# A nanobody against a Micrococcales DUF3253 protein

## The starting complex

The target is a DUF3253 domain-containing protein from Micrococcales, possibly just one domain of it. All structures and binding outcomes in this document are predicted computationally rather than measured.

Target sequence: MGERGEPWWEDRSGDGFDERIAAALRALARKRNESSICPSDVARTVGGESWRAVMPDVRRVAAALADREEIVVTQKGEPVSIREARGPVRIIRGPKL

Starting nanobody: QVQLQESGGGLVQAGDSLRLSCAASGRIFSTYAMGWFRQAPGKEREFVAASTFNNYYADSVKGRFTISRNNAKNTVYLQMNSLKPEDTAVYYCVAGILIEDDDGYEFVPAVYWGQGTQVTVSS

Modelled complex:
Amino acid sequence: MGERGEPWWEDRSGDGFDERIAAALRALARKRNESSICPSDVARTVGGESWRAVMPDVRRVAAALADREEIVVTQKGEPVSIREARGPVRIIRGPKL
Amino acid sequence: QVQLQESGGGLVQAGDSLRLSCAASGRIFSTYAMGWFRQAPGKEREFVAASTFNNYYADSVKGRFTISRNNAKNTVYLQMNSLKPEDTAVYYCVAGILIEDDDGYEFVPAVYWGQGTQVTVSS
């Protein structure tokens, strides 16, 4: 949640970077279908050699897509919330994708 | 509103050169990789070239076609040299994501496509 006073409207129109991350997440999840990917696969797609710097953004966007059931985040084969998980996670295609 | 607009198509003879341009909205240009697909009569659309951190080309056009960009104008170009009749197609500008894996690369188009520009190469 942002600071108090932020306007109530659609927030995707002004942030092309999050849009690029979401597109990469969807494309990779579809391509791998039932196989899993890791967040760094997405980070490398959008950030190249600077991928570590984009990892927090990848996790934030993954949380949003998981909320919409477009992806499922897993840990040791079990669905988890990426917001609560500690350590490495995997990402698979969700039922709404 | 038009988000991608191609120009530069036309009728040329085999061996000629032609340069295609694609003007994109700033949001699309800064968000996505830019690329070109083409569709010949009766055939499926096929990948031609893409510009990401690097430039990528279909094998059929390597050495003859060059993709480039003018970031200040949000424009991507396709310079097509040594044109052949088999290059005859509608050429589409497209925004997308380039994915590389063990088997090579794949350009995955987003929903943003231009209207297309016809290139006809006569013998």

The starting design is a 123-residue VHH that the model cannot place on the target with confidence. Each new design is built on the best so far, called the parent, and compared with it. Mutations are always in the binder, whose numbering is sequential and follows no antibody scheme.

## CDR2 and the far end of CDR3

The first design combines p.Phe53Trp and p.Asn55Thr in CDR2 with p.Glu100Tyr and p.Ala110Pro in CDR3, and it is favored by the calculation. A defined pose appears, with the binder's Trp53 lying against target Pro7, Trp8 and Gly47. A broad indole ring suits such a surface, since it can cover both other rings and the backbone exposed at a glycine. Binder Pro110 only grazes target Arg30, while Thr55 and Tyr100 make no consistent contact. The credit cannot be divided among the four mutations, and all are carried into the new parent.

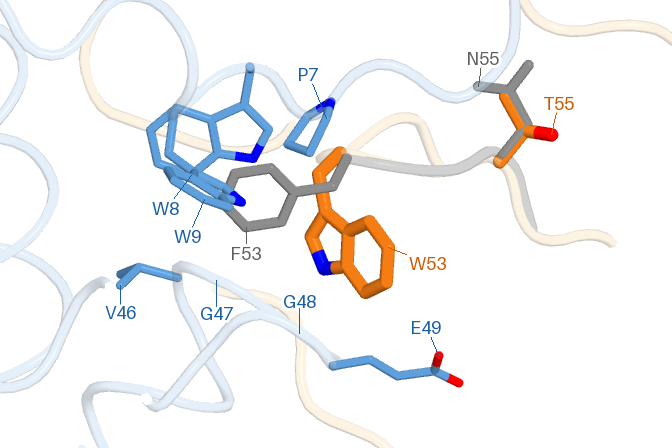
The p.Phe53Trp and p.Asn55Thr sites near target Pro7, Trp8, Trp9 and Gly47, with the old binder laid onto the new pose, old side chains in gray, new ones in orange and target residues in blue. These views use one predicted model apiece and draw its polar contacts as dashes; only those that persist from model to model count as bonds in the text.

With p.Pro109Leu in CDR3, predicted affinity is lower. The parent's Pro109 only brushes target Ala27, yet with leucine the binder has no reliable placement. Proline restricts the backbone, so its value may lie in shaping the loop.

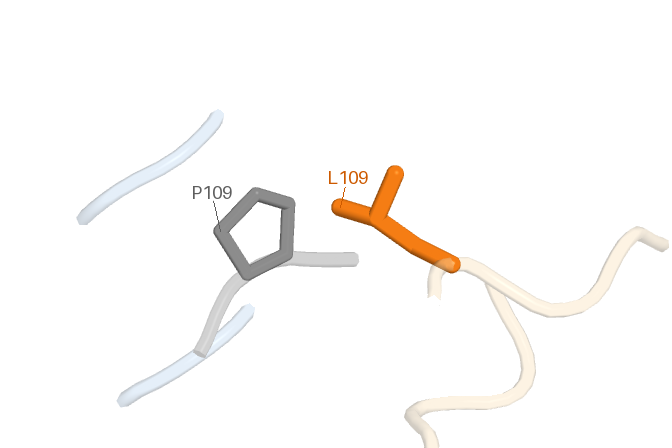
The p.Pro109Leu variant laid onto the parent's pose, with no target residue close enough to draw.

At the same position, p.Pro109Ile is strongly disfavored by the calculation. The light touch on target Ala27 again gives way to an uncertain pose. Neither hydrophobic replacement stands in for the ring, which supports a structural role for proline, and Pro109 stays.

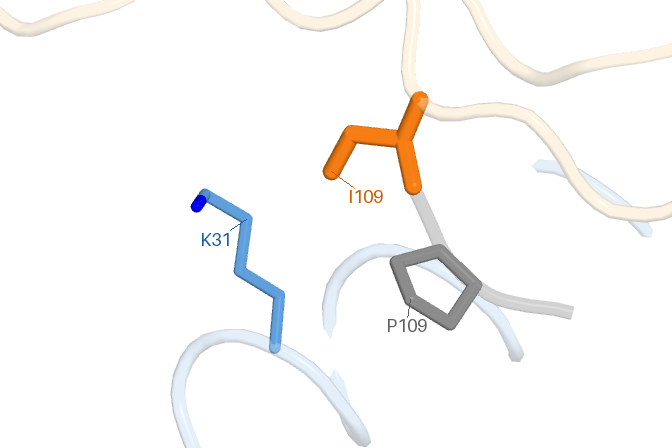
The p.Pro109Ile variant laid onto the parent's pose, near target Lys31.

Back in CDR2, p.Trp53Asn comes out behind in the prediction. The indole's contacts with target Pro7, Trp8 and Gly47 give way to no dependable pose at all. A small polar amide probably cannot cover this largely nonpolar patch. Because the mutation is made alone, it shows that Trp53 matters to the modelled complex.

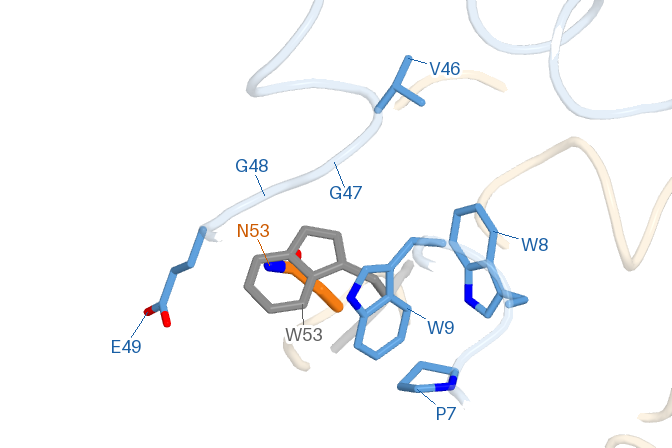
The p.Trp53Asn site beside target Pro7, Trp8, Trp9 and Val46 through Glu49.

The next design spans all three loops, with p.Thr31Asp in CDR1, p.Trp53Tyr in CDR2, and p.Ile97Val and p.Val108Gly in CDR3. Its predicted affinity is much lower. In the parent, binder Thr31 hydrogen-bonds to target Glu19 and Trp53 covers its patch. Binder Ile97 rests on the target helix at Ala23, Ala24 and Ala27, and Val108 meets target Ala27 and Lys31. The variant cannot be placed confidently. Aspartate could repel Glu19, and the other three mutations remove nonpolar surface, but none can be singled out.

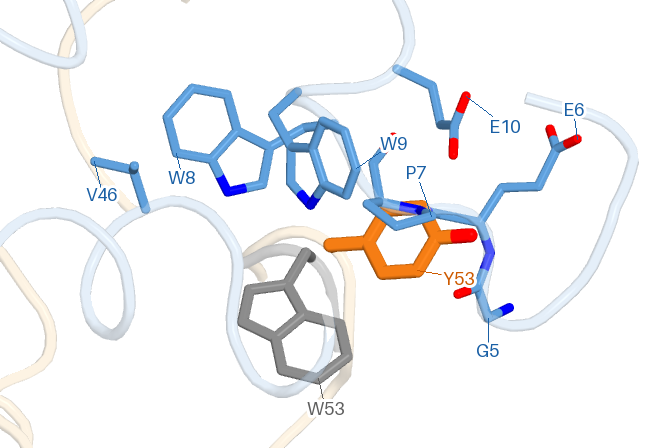
The p.Trp53Tyr site near target Pro7, Trp8, Trp9 and Val46, with the variant laid onto the parent's pose.

Removing a hydroxyl from CDR2 with p.Tyr56Phe is predicted to stabilize the complex. Neither ring has a lasting contact with the target, so direct contacts do not explain the gain. The pose does shift, and binder Trp53 trades target Trp8 for Trp9, which suggests an indirect effect on how CDR2 sits. Phe56 joins the parent.

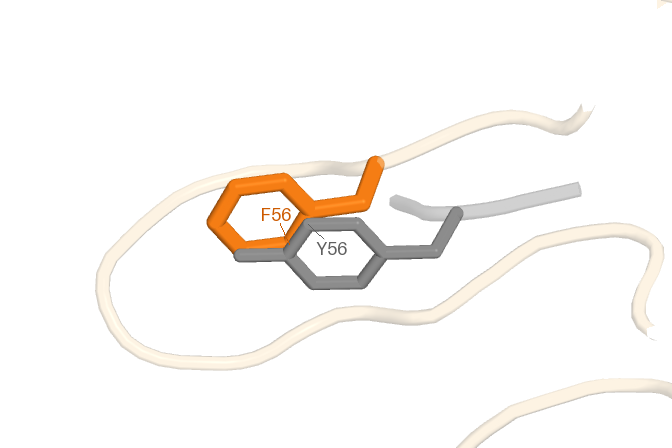
The p.Tyr56Phe site, with no target residue close enough to draw.

## CDR3 and the alanine face of the helix

Near the start of CDR3, p.Ile97Phe falls far behind in the prediction. Phenylalanine reaches the same target residues as isoleucine: Ala23, Ala24 and Ala27. However, binder Tyr32 loses target Ala23, and binder Val108 loses target Ala27. Alanines make a low surface that allows a close approach, and a bulky ring plausibly holds its neighbors away from it.

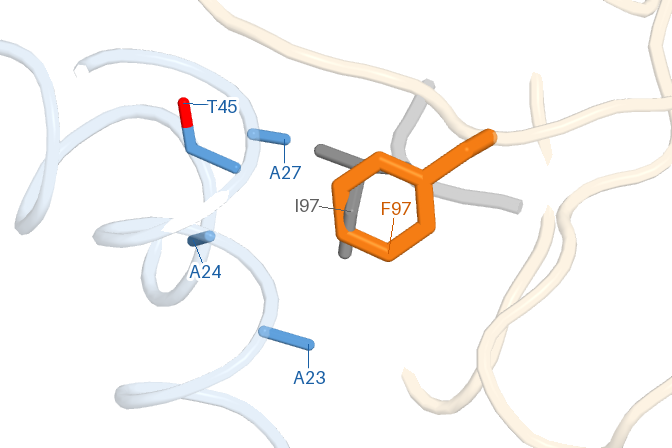
The p.Ile97Phe site facing target Ala23, Ala24, Ala27 and Thr45.

Further along CDR3, p.Val108Gly is disfavored by the calculation. Valine lies against target Ala27 and Lys31, whereas glycine holds no steady contact. The binder shifts, bringing its Ile99 to target Leu28 and its Tyr100 to target Arg44, with a backbone hydrogen bond to target Thr45. Meanwhile binder Tyr32 leaves target Ala23 and Ile97 leaves target Ala27. The new contacts apparently do not compensate, and Val108 is retained.

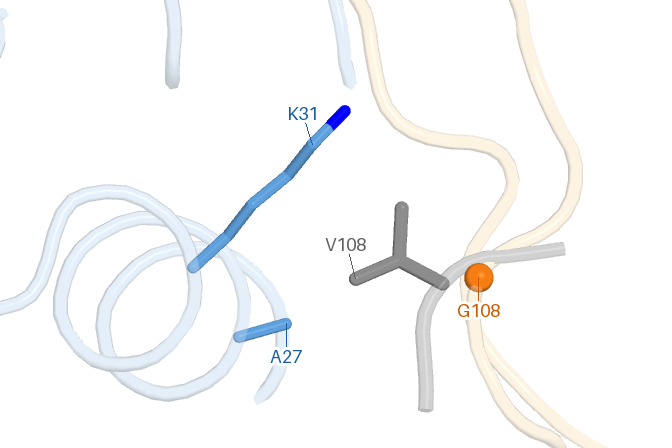
The p.Val108Gly site beside target Ala27 and Lys31.

Combining p.Thr31Asp and p.Tyr32Glu in CDR1 with p.Ile97Leu and p.Glu106Leu in CDR3 is predicted to destabilize the complex. The binder settles in a different position. Its Thr31 only skims target Trp8, Glu19, Arg20 and Ala23 in the parent, whereas Asp31 forms a salt bridge with target Arg20 and touches Val46. Binder residue 32 moves from target Ala23 to Arg20, and residue 97 leaves the alanines for target Arg20, Thr45 and Val46.

Binder Leu106 replaces the glutamate's salt bridge to target Lys31 with nonpolar contacts to Ala27, Leu28 and Lys31. Elsewhere, binder Ile99 gains target Leu28 and Thr45, binder Asp101 pairs with target Arg32, and binder Val108 loses target Lys31. No single mutation can be blamed, but new salt bridges clearly do not guarantee a better prediction.

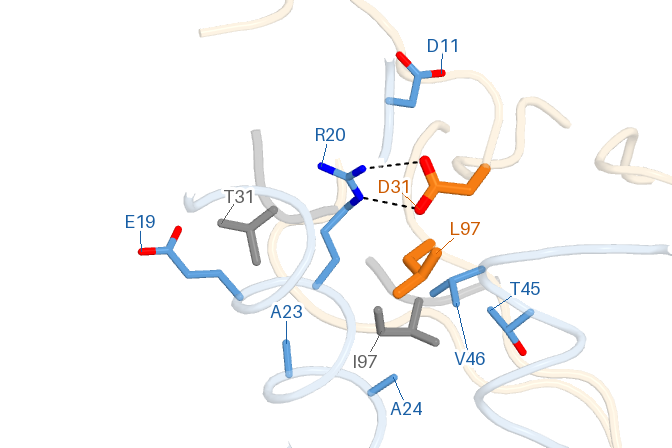
The p.Ile97Leu and p.Thr31Asp sites among target Glu19, Arg20, Ala23, Ala24, Thr45 and Val46.

On its own, p.Ile97Leu gives much lower predicted affinity. Leucine keeps target Ala23 and Ala24 but misses Ala27. Although binder Ile99 gains target Leu28, Tyr32 and Val108 lose the same alanine contacts as they do with phenylalanine. Leucine and isoleucine are isomers, so shape is the likely cause: leucine branches one carbon farther from the backbone.

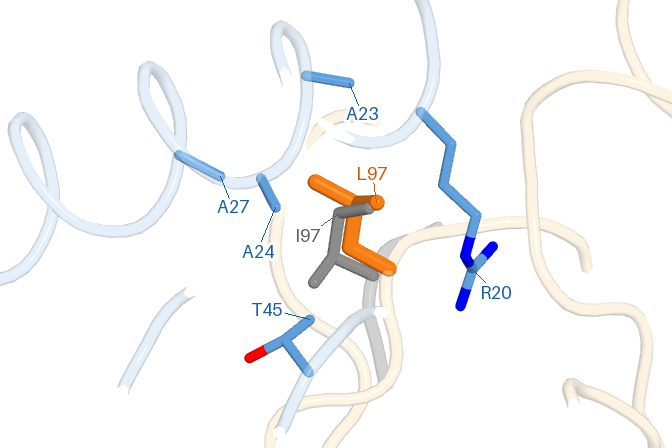
The p.Ile97Leu site facing target Arg20, Ala23, Ala24, Ala27 and Thr45.

The design with p.Ile97Val alone comes out ahead in the prediction. Valine keeps all three contacts, to target Ala23, Ala24 and Ala27, with one carbon fewer. The contacts do not distinguish it from isoleucine, but the series suggests that this flat face prefers a compact side chain branched at the beta carbon. Val97 is carried forward. The same mutation is part of the earlier four-mutation design with Gly108, whose poor result masks its benefit.

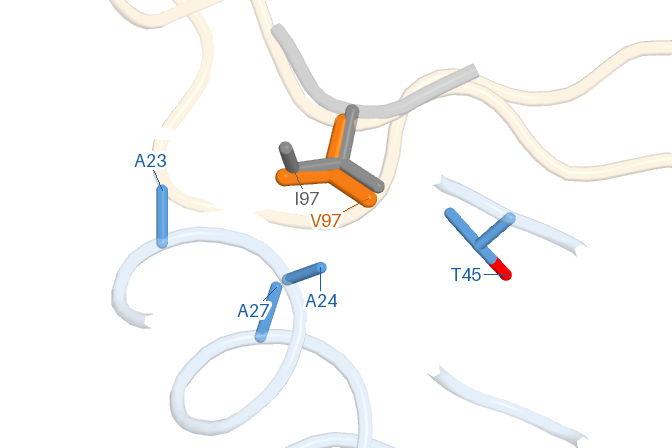
The p.Ile97Val site facing target Ala23, Ala24, Ala27 and Thr45.

## CDR1, CDR2 and the charged flanks

A design with p.Thr31Asp in CDR1 and p.Trp53Tyr, p.Thr55Asn and p.Phe56Tyr in CDR2 is heavily disfavored by the calculation. In the current parent, binder Thr31 rests against target Glu19 and Trp53 against target Trp9, Gly47 and Gly48, while Thr55 and Phe56 have no regular partner. The variant has no convincing pose. It shrinks the ring at 53, puts an acid near Glu19 and reverses the useful Phe56 mutation, and any of these could contribute.

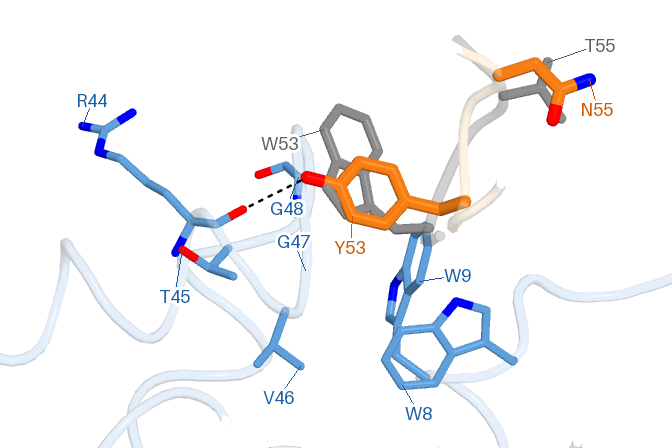
The p.Trp53Tyr and p.Thr55Asn sites near target Trp8, Trp9 and Arg44 through Gly48.

Predicted affinity is far lower for the combination of p.Thr31Asp in CDR1, p.Trp53Phe in CDR2, and p.Val97Ile and p.Glu106Arg in CDR3. The parent uses these positions to hold target Glu19, the Trp9 patch, the three alanines and Lys31, respectively, and the variant has no trustworthy placement. Arginine at 106 would replace a salt bridge to target Lys31 with like charges, though its share of the loss is not isolated.

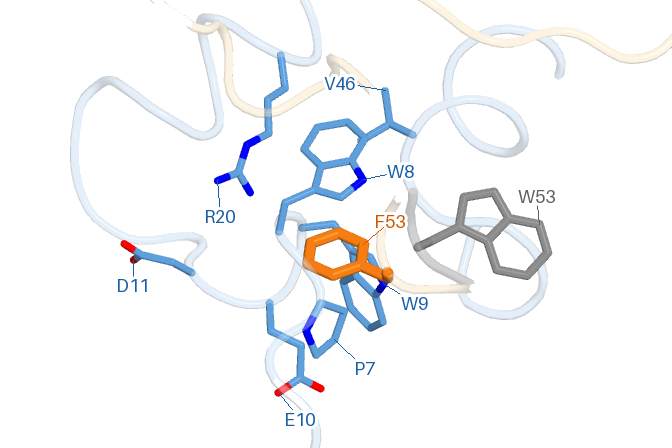
The p.Trp53Phe site near target Pro7, Trp8, Trp9 and Val46, with the variant laid onto the parent's pose.

In CDR1, p.Ile28Leu leaves predicted affinity essentially unchanged. Neither side chain engages the target consistently, which may be why a swap that is costly at position 97 is tolerated here. The parent keeps Ile28.

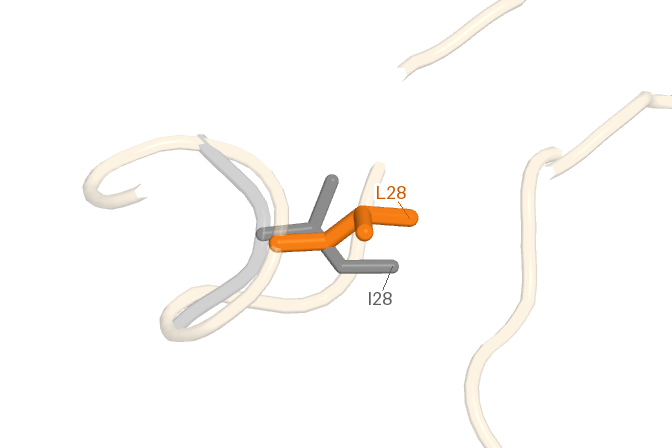
The p.Ile28Leu site, with no target residue close enough to draw.

In CDR3, p.Glu106Asp is predicted to destabilize the complex markedly. Glutamate forms a salt bridge with target Lys31, while aspartate, with the same charge and one methylene fewer, finds no stable partner. The bridge between binder Arg27 and target Glu19 disappears too. Reach appears to matter along with charge, and losing one anchor may loosen the other.

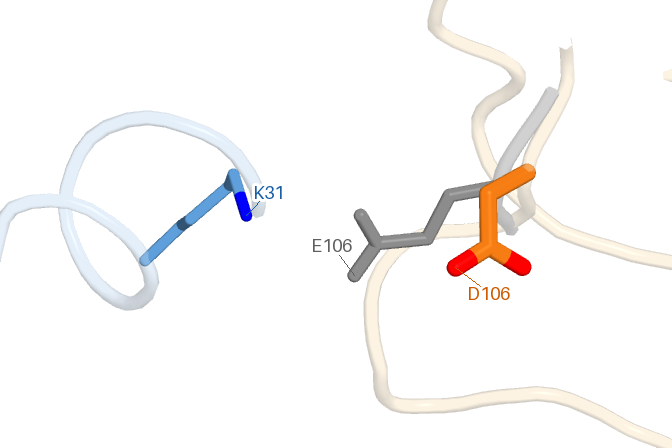
The p.Glu106Asp site beside target Lys31.

In CDR2, p.Thr52Pro is disfavored by the calculation. Threonine lightly touches target Trp8 and Trp9, and proline grazes only Trp8. The binder's framework Arg69 also loses its contact with target Trp8. Proline may bend the backbone unhelpfully just ahead of Trp53, so Thr52 stays.

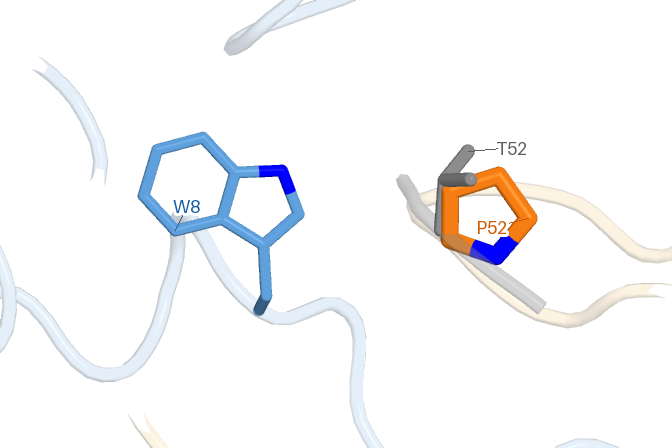
The p.Thr52Pro site beside target Trp8.

With p.Arg27Leu in CDR1, the design comes out far behind in the prediction. Arginine's salt bridge to target Glu19 is gone, and uncharged leucine makes no lasting contact in its place. The pose shifts and binder Asp101 pairs with target Lys31, but binder Tyr32 and Val97 both leave target Ala23, and framework Arg69 leaves target Trp8. The original bridge seems to help align the whole interface.

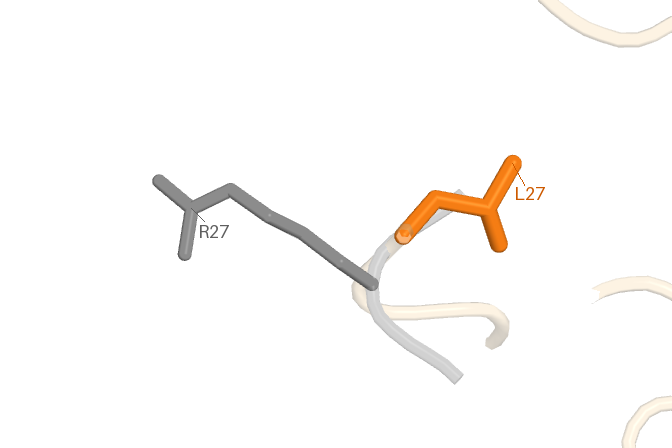
The p.Arg27Leu site, with the old binder laid onto the new pose and no target residue close enough to draw.

The CDR2 mutation p.Thr52Asn gives much lower predicted affinity. Asparagine packs against target Trp8, where threonine only skims Trp8 and Trp9, so the contacts do not account for the loss. As both replacements at 52 fare worse, threonine may be supporting the local loop shape.

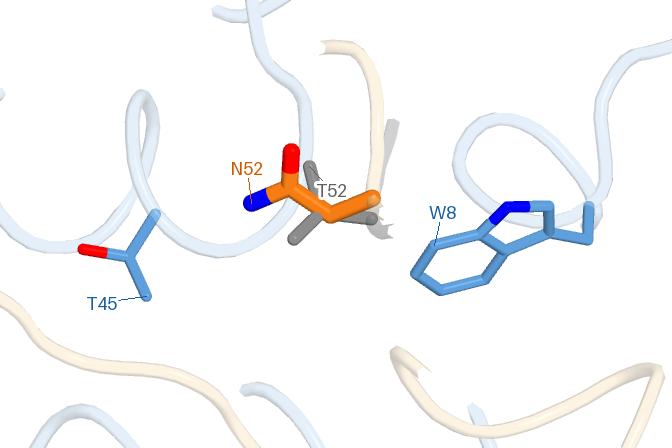
The p.Thr52Asn site near target Trp8 and Thr45.

## The assembled interface

The best design overall is the parent established by p.Ile97Val. It also carries p.Phe53Trp, p.Asn55Thr, p.Tyr56Phe, p.Glu100Tyr and p.Ala110Pro. The calculation favors it far above the start, although confidence in its interface is only moderate.

Final nanobody: QVQLQESGGGLVQAGDSLRLSCAASGRIFSTYAMGWFRQAPGKEREFVAASTWNTFYADSVKGRFTISRNNAKNTVYLQMNSLKPEDTAVYYCVAGVLIYDDDGYEFVPPVYWGQGTQVTVSS

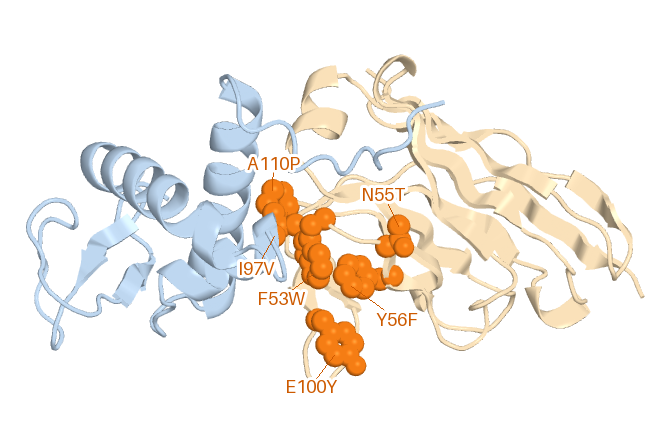
The whole final complex, with the target in pale blue, the binder in pale orange and side chains that differ from the start as orange spheres.

## What this target wants from a binder

The predictions favor close nonpolar packing on the helix face formed by target Ala23, Ala24 and Ala27. Binder position 97 does best with compact, beta-branched valine, flanked by Tyr32 on target Ala23 and Val108 on target Ala27 and Lys31.

They also favor a long, charged side chain on each side of that face: binder Arg27 for target Glu19, and binder Glu106 for target Lys31. In the model, binder Thr31 also contacts target Glu19, Ser30 makes a backbone hydrogen bond to target Arg20, and Ile99 lies against target Lys31.

At the target's tryptophan and glycine loops, the favored arrangement is a large aromatic, binder Trp53, on target Trp9, Gly47 and Gly48, with framework Arg69 against target Trp8. Binder Thr52, Phe56 and Pro109 are preferred despite little or no direct contact.

The calculation argues against leucine or phenylalanine at binder position 97, glycine at 108, asparagine at 53, a shorter acid at 106, leucine at 27, and the tested replacements of Thr52 and Pro109. Every design with Asp31, or with Trp53 reduced to a smaller ring, also falls behind, although those mutations are only tested in combination.